Stepwise edits to a minibinder against HisH

The target was HisH, the glutaminase subunit of imidazole glycerol phosphate synthase, from Alphaproteobacteria; the sequence used may be a single domain of it. The site was a largely hydrophobic surface of strands and helices, bordered by loops carrying charged side chains. All structures and changes in binding came from a computational model, and none was measured.

Target sequence: MLPGVGAFASAMRALSAVPGMIGTLEASVREKGRPFLGVCVGMQLMAETGEEHGTTRGLGWCKGTVRALAPRPELKVPHMGWNDVRPTAPHPLIAPGEAYFLHSFAYDGSDVLAETDHGGPVAAAIGRDNMVGVQFHPEKSQRYGLALLERFIAWRP

Starting binder, 84 residues: EEFTEDIPVNDDEDREELPFLVAGDEDGEAVPVIITISIEADDDDDDDDRRRYRMRIQVFNDEANPEARRIVRMLARIIRRRAQ

Structure prediction before any mutation:
Amino acid sequence: MLPGVGAFASAMRALSAVPGMIGTLEASVREKGRPFLGVCVGMQLMAETGEEHGTTRGLGWCKGTVRALAPRPELKVPHMGWNDVRPTAPHPLIAPGEAYFLHSFAYDGSDVLAETDHGGPVAAAIGRDNMVGVQFHPEKSQRYGLALLERFIAWRP
Amino acid sequence: EEFTEDIPVNDDEDREELPFLVAGDEDGEAVPVIITISIEADDDDDDDDRRRYRMRIQVFNDEANPEARRIVRMLARIIRRRAQ
């Protein structure tokens, strides 16, 4: 990792470097209402800002900020391993279950769809309207991850 | 990189392109990978009784990203299964 550059800022920079990409995402997701699923850092970019070594603007689709998890003597960072996904309300994509987490930053904001527990509530999924992001890794979450992707393919929000 | 899968389906449900964003782990250089899925009608097939749709998965910013490949394979499996 280069000094002074975090994953959020690096991902936003890489996305911005693709000509017309952010504009295409805005047109498809925000204007046409096409379904969107962000995974791990892809979820985090949905926030308004990311706070790492400084502040970087994200896509701004969900109200909130991505911040580092605060380690405690009994609370390791990164949050790594299998943990619960507990929806805050019924949602077509986000079911109760267990998924594999590996992250050092988390969403802090109002658009939470599901929580996990890692020294208190941590956002496991965020979203609104046609947009969903998950902090966990569906590709590492066995049946739970496969089922999520199945629901996403079928989702017509 | 582009993957094309032929998916036989029995209905004319139009599948919109499904933009989603996949990025690497926080522990490495996070390079966002954008995967789009489009489903196109294939009116030139030999089977007059059934419409066929072609799934196209398109990956952007792909530099040997095993997470993107894993997700693409999972998506292809899902879409194939739904065509049954």
């Amino acid at each position: 990792m280069l000094p002074g550059v975090g994953a959020f800022a690096s991902a936003m920079r890489a996305l911005s470097a693709v000509p017309g990409m952010i504009g295409t995402l805005e047109a498809s997701v925000r204007e046409k209402g096409r379904p969107f699923l962000g995974v791990c850092v892809g979820m985090q970019l949905m926030a308004e800002t990311g706070e790492e070594h400084g502040t970087t603007r994200g896509l701004g689709w969900c109200k909130g900020t991505v911040r580092a998890l605060a380690p405690r003597p009994e609370l390791k960072v990164p949050h790594m391993g299998w943990n619960d996904v507990r929806p805050t309300a019924p949602h077509p994509l986000i079911a109760p279950g267990e998924a594999y987490f590996l992250h050092s930053f988390a969403y802090d904001g109002s658009d939470v769809l599901a929580e996990t527990d890692h020294g208190g509530p941590v956002a496991a999924a965020i979203g609104r309207d046609n947009m969903v992001g998950v902090q966990f890794h569906p590709e590492k979450s066995q049946r739970y991850g496969l089922a999520l992707l199945e629901r996403f393919i079928a989702w017509r929000p | 990189e582009e993957f094309t899968e032929d998916i036989p389906v029995n209905d004319d449900e139009d599948r919109e392109e499904l933009p989603f964003l996949v990025a690497g782990d926080e522990d490495g250089e996070a390079v966002p990978v954008i995967i789009t899925i489009s489903i196109e009608a294939d009116d030139d097939d030999d089977d007059d009784d059934r419409r066929r749709y072609r799934m196209r998965i398109q990956v952007f910013n792909d530099e040997a990203n095993p997470e993107a490949r894993r997700i693409v394979r999972m998506l292809a499996r899902i879409i194939r299964r739904r065509a049954q």

Each step was made on the working design, the best so far, and compared with it. Edited residues belong to the binder, and the residues they touch belong to the target.

Step 1. Ala23→Gly/Met74→Phe changed a loop residue that grazed Val39 and a helix residue lying against Glu139, Leu146 and Leu149. The pair was predicted to impair binding and was dropped. Gly23 still grazed Val39, while Phe74 lost Leu146. A rigid ring may fit here less well than flexible methionine, although glycine could also have loosened the loop.

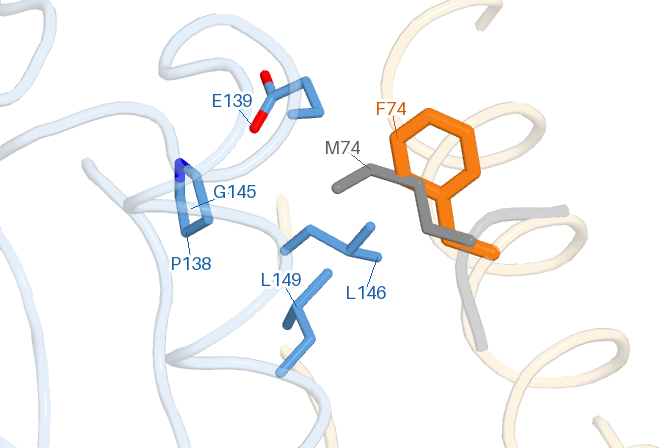
Met74→Phe beside target Glu139, Leu146 and Leu149, with the old side chain gray, the new one orange and target residues blue. In every panel, a dashed line is a polar contact in that particular model; the text follows the consensus of the predictions, so the two can differ.

Step 2. In Ile37→Leu/Glu67→Asp, the strand isoleucine had only brushed Ile153, and the helix glutamate had formed a salt bridge with Lys140 near the like-charged Glu139. The ranking was about the same, so the working design stood. Asp67 kept the bridge and rested against Glu139, and binder Phe60 reached Val18. Both substitutions preserved the original chemistry, which probably explains the tolerance.

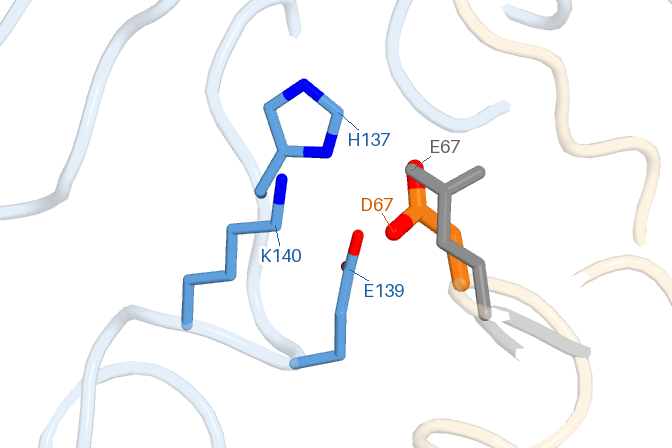
Glu67→Asp with target His137, Glu139 and Lys140.

Step 3. Glu26→Arg/Ile78→Val altered a loop glutamate hydrogen-bonded to Gln44 and the backbone of Ser104 and Phe105, and a helix isoleucine set against Leu146, Leu149, Glu150 and Ile153. The variant ranked worse and was not kept. Arg26 had no stable contact, and the shorter Val78 lost both leucines. Either loss could have been responsible.

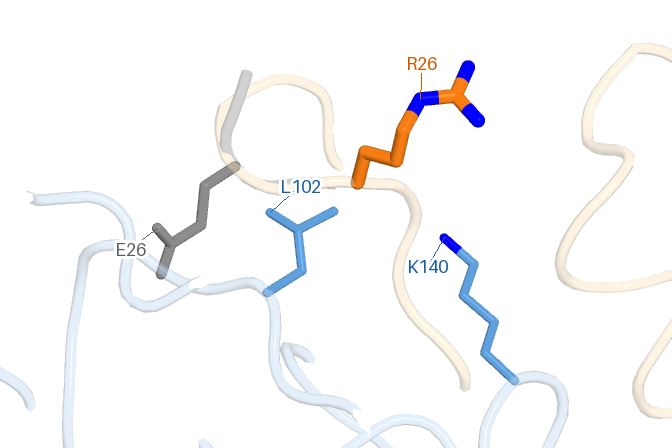
Glu26→Arg near target Leu102 and Lys140, with the old binder laid onto the new pose.

Step 4. Phe20→Tyr/Leu75→Lys replaced a first-strand residue in faint contact with Phe36, Leu37 and Phe152, and a helix residue resting on Ile153. By the model, this variant was far less likely to bind, and it was discarded. It could not be placed reliably on the target. Burying a hydroxyl or a charge among hydrophobic side chains is costly, and either may have disrupted the interface.

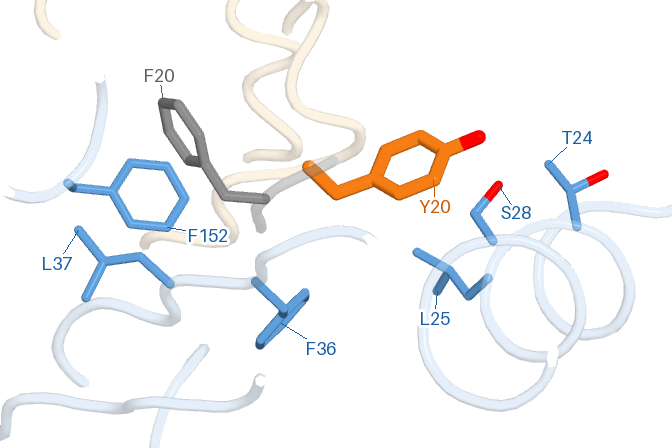
Phe20→Tyr with target Leu25, Phe36, Leu37 and Phe152.

Step 5. Glu16→Asp/Met74→Ser shortened a strand residue that skimmed Arg34 and the methionine covering Glu139, Leu146 and Leu149. The edits were predicted to be harmful and were set aside. Asp16 made no lasting contact, and Ser74 hardly reached the leucines. Binder Pro32 also lost Leu15, and binder Arg81 its salt bridge to Glu150. Serine was probably too small and polar to cover this patch.

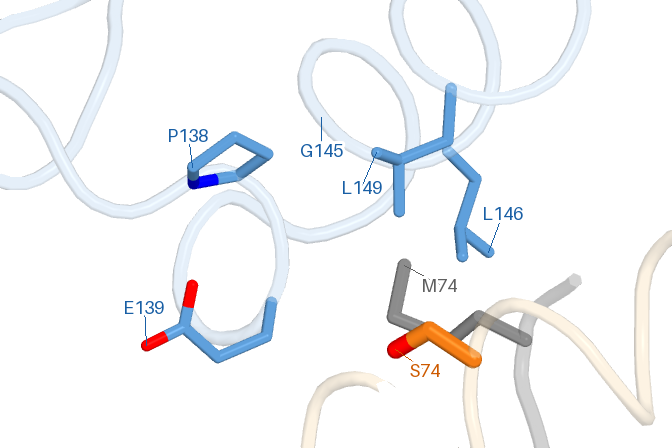
Met74→Ser with target Glu139, Leu146 and Leu149.

Step 6. Phe20→Ile, made alone, replaced the ring that lightly touched Phe36, Leu37 and Phe152. It was predicted to improve binding and entered the working design. Ile20 packed against Leu37 and Phe152. Nearby, binder Pro19 gained a backbone hydrogen bond with target Leu37, binder Leu21 reached Leu15, and binder Arg15 bonded to the Trp155 backbone. Isoleucine is compact and favors strands, so it probably let the binder strand settle against the target's.

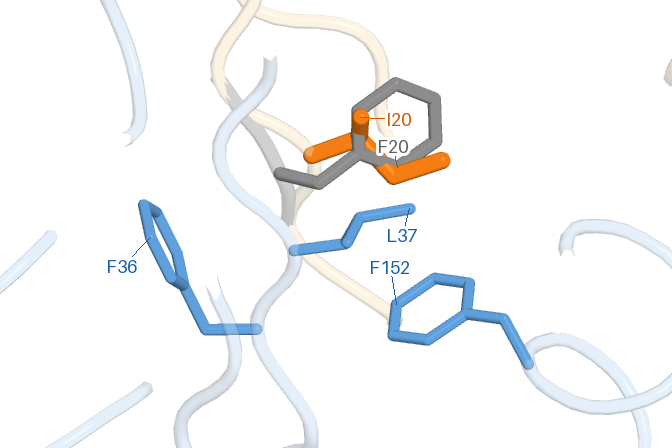
Phe20→Ile with target Phe36, Leu37 and Phe152.

Step 7. Pro32→Met changed a loop residue seated on Ala11, Ala14 and Leu15 of a target helix. The result ranked worse, and proline stayed. Met32 touched the same residues, though binder Leu21 lost Leu15. The contacts explain little here; proline's rigidity may have helped shape the loop.

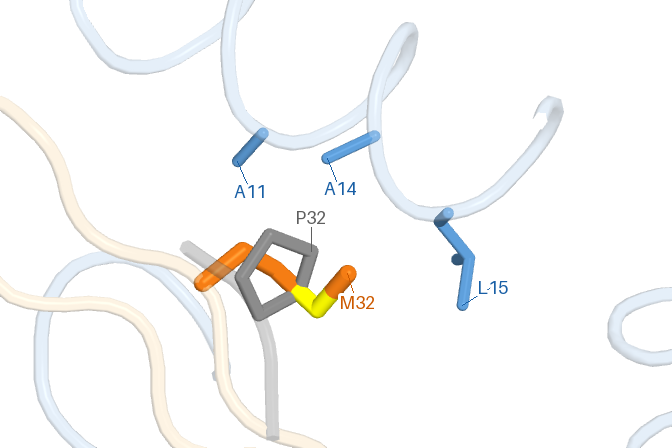
Pro32→Met with target Ala11, Ala14 and Leu15.

Step 8. Asn61→Val/Met74→Tyr replaced a loop residue just within reach of Ala14 and Val18, and the methionine now contacting Pro138, Glu139, Leu146 and Leu149. Predicted binding was greatly impaired, and neither edit was retained. Val61 had no persistent contact. Tyr74 hydrogen-bonded to the Glu139 backbone but lost Pro138. Elsewhere, binder Glu13 and Arg15 lost bonds to Arg156 and Trp155, while salt bridges formed with target Arg34 and Lys140. The ring may have fitted poorly, but these mixed changes do not explain so large a decline.

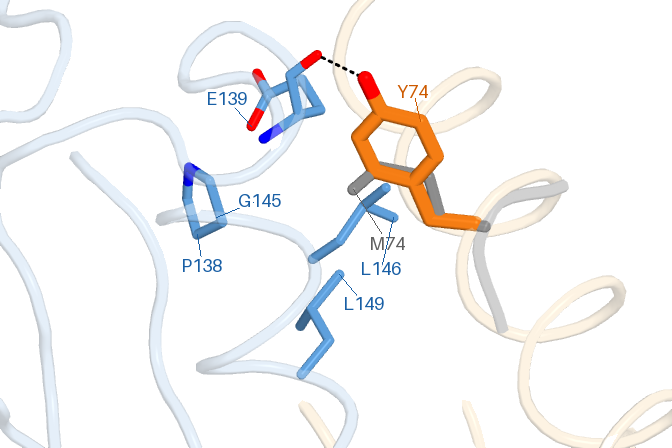
Met74→Tyr with target Pro138, Glu139, Leu146 and Leu149.

Step 9. Glu26→Arg/Glu67→Ala removed two acids, one lying along His103, Ser104 and Phe105 and bonded to that segment's backbone, the other against Glu139. The pair was predicted to be harmless but no better, and was not adopted. Arg26 again lacked a stable partner, Ala67 still touched Glu139, and binder Leu18 reached Ile153. The Glu26 bonds were apparently dispensable here, or their loss was offset, perhaps by removing a negative charge beside Glu139.

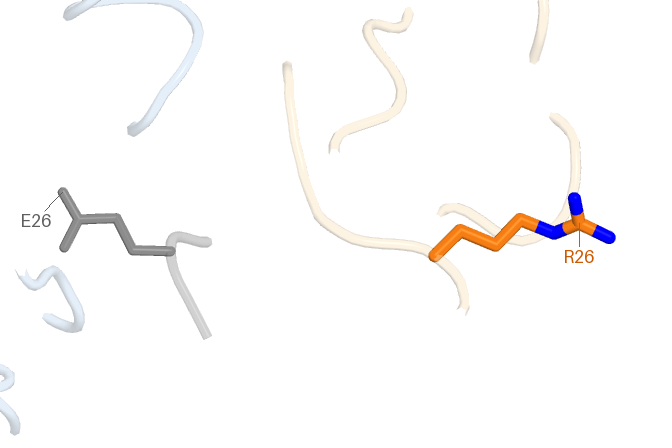
Glu26→Arg, with the old binder laid onto the new pose and no target residue close enough to be drawn.

Step 10. Leu21→Lys/Ile71→Val changed a strand leucine that contacted Leu15, Phe36 and Gly42 and paired its backbone with Leu37 and Val39, along with a helix isoleucine touching Val39 and Glu139. The variant ranked far worse and was abandoned. The model found no dependable binding arrangement. A charge buried at the paired strands is the likelier cause, though the smaller valine was not tested separately.

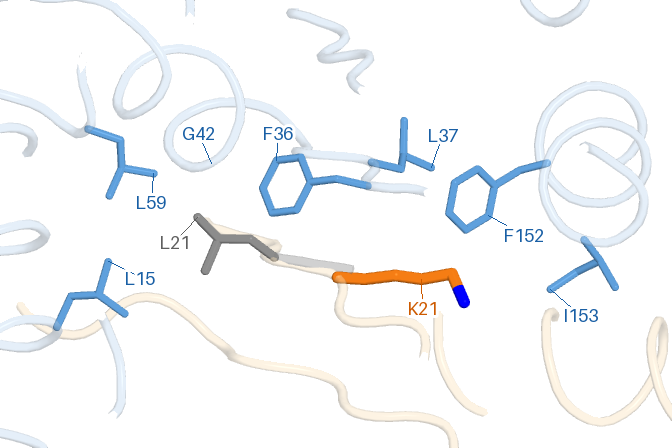
Leu21→Lys with target Leu15, Phe36, Leu37 and Gly42.

Step 11. Glu16→Arg/Arg69→Glu reversed two charges. Glu16 had formed salt bridges with Lys32 and Arg34, whereas Arg69, on the helix, had no regular target contact. The model rated the variant more likely to bind, and both edits were carried forward. Arg16 lay against Arg156 despite their like charges, Glu69 stayed clear of the target, and binder Arg15 lost its bond to Trp155. Arginines can stack, but the contacts do not clearly explain the gain or assign it to either edit.

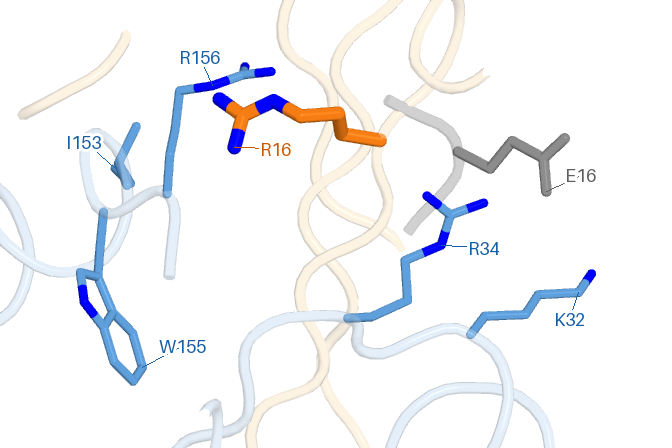
Glu16→Arg with target Lys32, Arg34, Trp155 and Arg156.

Step 12. In Pro19→Ile/Phe60→Ser, the strand proline had touched Phe36 and shared a backbone hydrogen bond with Leu37, and the loop phenylalanine had covered Val18 and Met21. The pair was predicted to be helpful, and the variant became the working design. Ile19 kept those contacts and added a backbone bond with Pro35, Ser60 only grazed Met21, and binder Arg16 bonded to the Trp155 backbone. Proline has no backbone NH, so replacing it plausibly extended the strand pairing, although Ser60 may also have contributed.

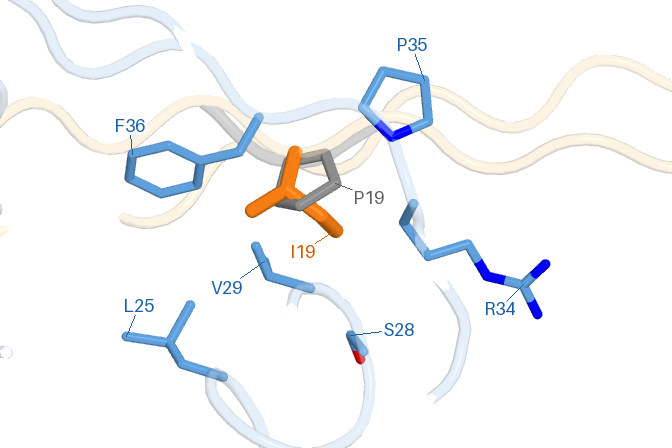
Pro19→Ile with target Arg34, Pro35 and Phe36.

Step 13. Arg16→Tyr/Ile20→Arg replaced the arginine that rested on Arg156 and bonded to the backbone of Ile153 and Trp155, and the isoleucine packed against Leu37 and Phe152. This was predicted to be very harmful and was rejected. The binder shifted, with Tyr16 making a backbone hydrogen bond to Arg34 and Arg20 lying against Leu25 while pairing with Leu37. Binder Leu18 lost Pro35, Phe152 and Ile153. A long, charged side chain in this hydrophobic spot may have displaced the strand, compounding the loss of the Arg16 bonds.

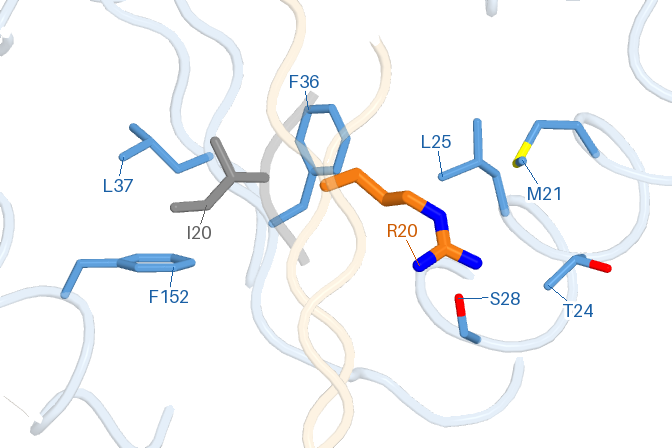
Ile20→Arg with target Leu25, Leu37 and Phe152.

Step 14. Arg16→Lys/Leu21→Asn altered the same arginine and the strand leucine that touched Phe36 and Gly42. The variant was less likely to bind, by the model, and the working design was unchanged. Lys16 kept the hydrogen bonds but no longer rested on Arg156. Asn21 kept the backbone pairing but lost Gly42, and binder Met55 lost Ile153. With those hydrogen bonds intact, poorer side-chain packing was the probable cause.

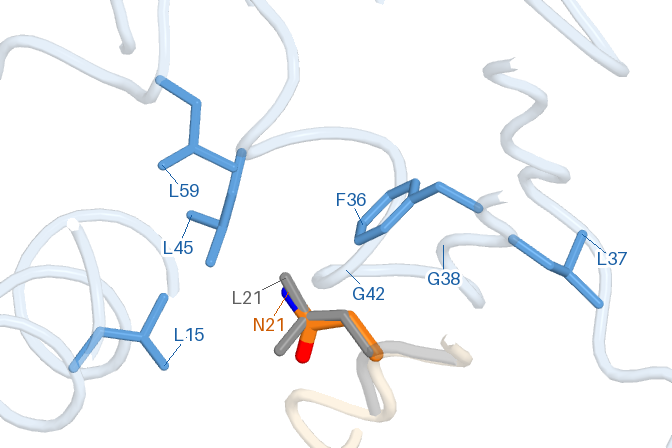
Leu21→Asn with target Phe36, Leu37 and Gly42.

Step 15. Arg77→Val changed a helix residue in marginal contact with Leu146. The ranking was essentially unchanged, and the edit was not kept. Val77 did not engage the target, suggesting that this position contributed little to the interface.

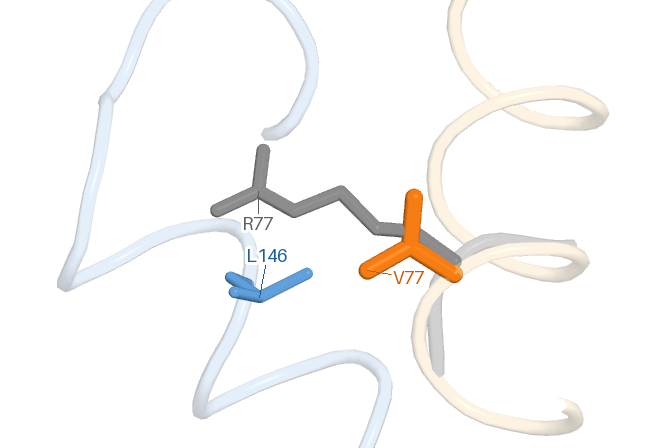
Arg77→Val with target Leu146.

The best design was that of step 12, carrying Glu16→Arg/Pro19→Ile/Phe20→Ile/Phe60→Ser/Arg69→Glu. It ranked far better than the start, and its interface was predicted with confidence.

Final sequence: EEFTEDIPVNDDEDRRELIILVAGDEDGEAVPVIITISIEADDDDDDDDRRRYRMRIQVSNDEANPEAERIVRMLARIIRRRAQ

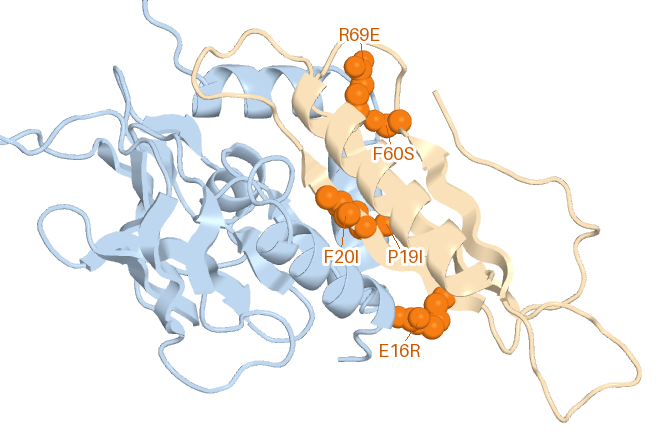
The final complex, with the target pale blue, the binder pale orange and side chains that differ from the start shown as orange spheres.

The predictions favored a binder strand, residues 18 to 22, with hydrophobic side chains and a backbone free to pair with target Pro35, Leu37 and Val39. Isoleucine at binder position 20, against target Leu37 and Phe152, was the only gain isolated to one edit. Isoleucine rather than proline at 19 and leucine at 21 completed the preferred core, with Arg16 bonding to the target backbone at one end and Pro32 resting on the target helix around Ala14.

On the binder helix, the model favored flexible Met74 and aliphatic Ile71, Leu75 and Ile78 over target Val39, Leu146, Leu149 and Ile153. Binder positions 37, 67 and 77 tolerated the changes tried, and the Glu26 hydrogen bonds were not always needed. The predictions argued against polar or charged side chains at binder positions 20, 21 and 75, and against rings or serine at 74, although each of these was tested only alongside another edit.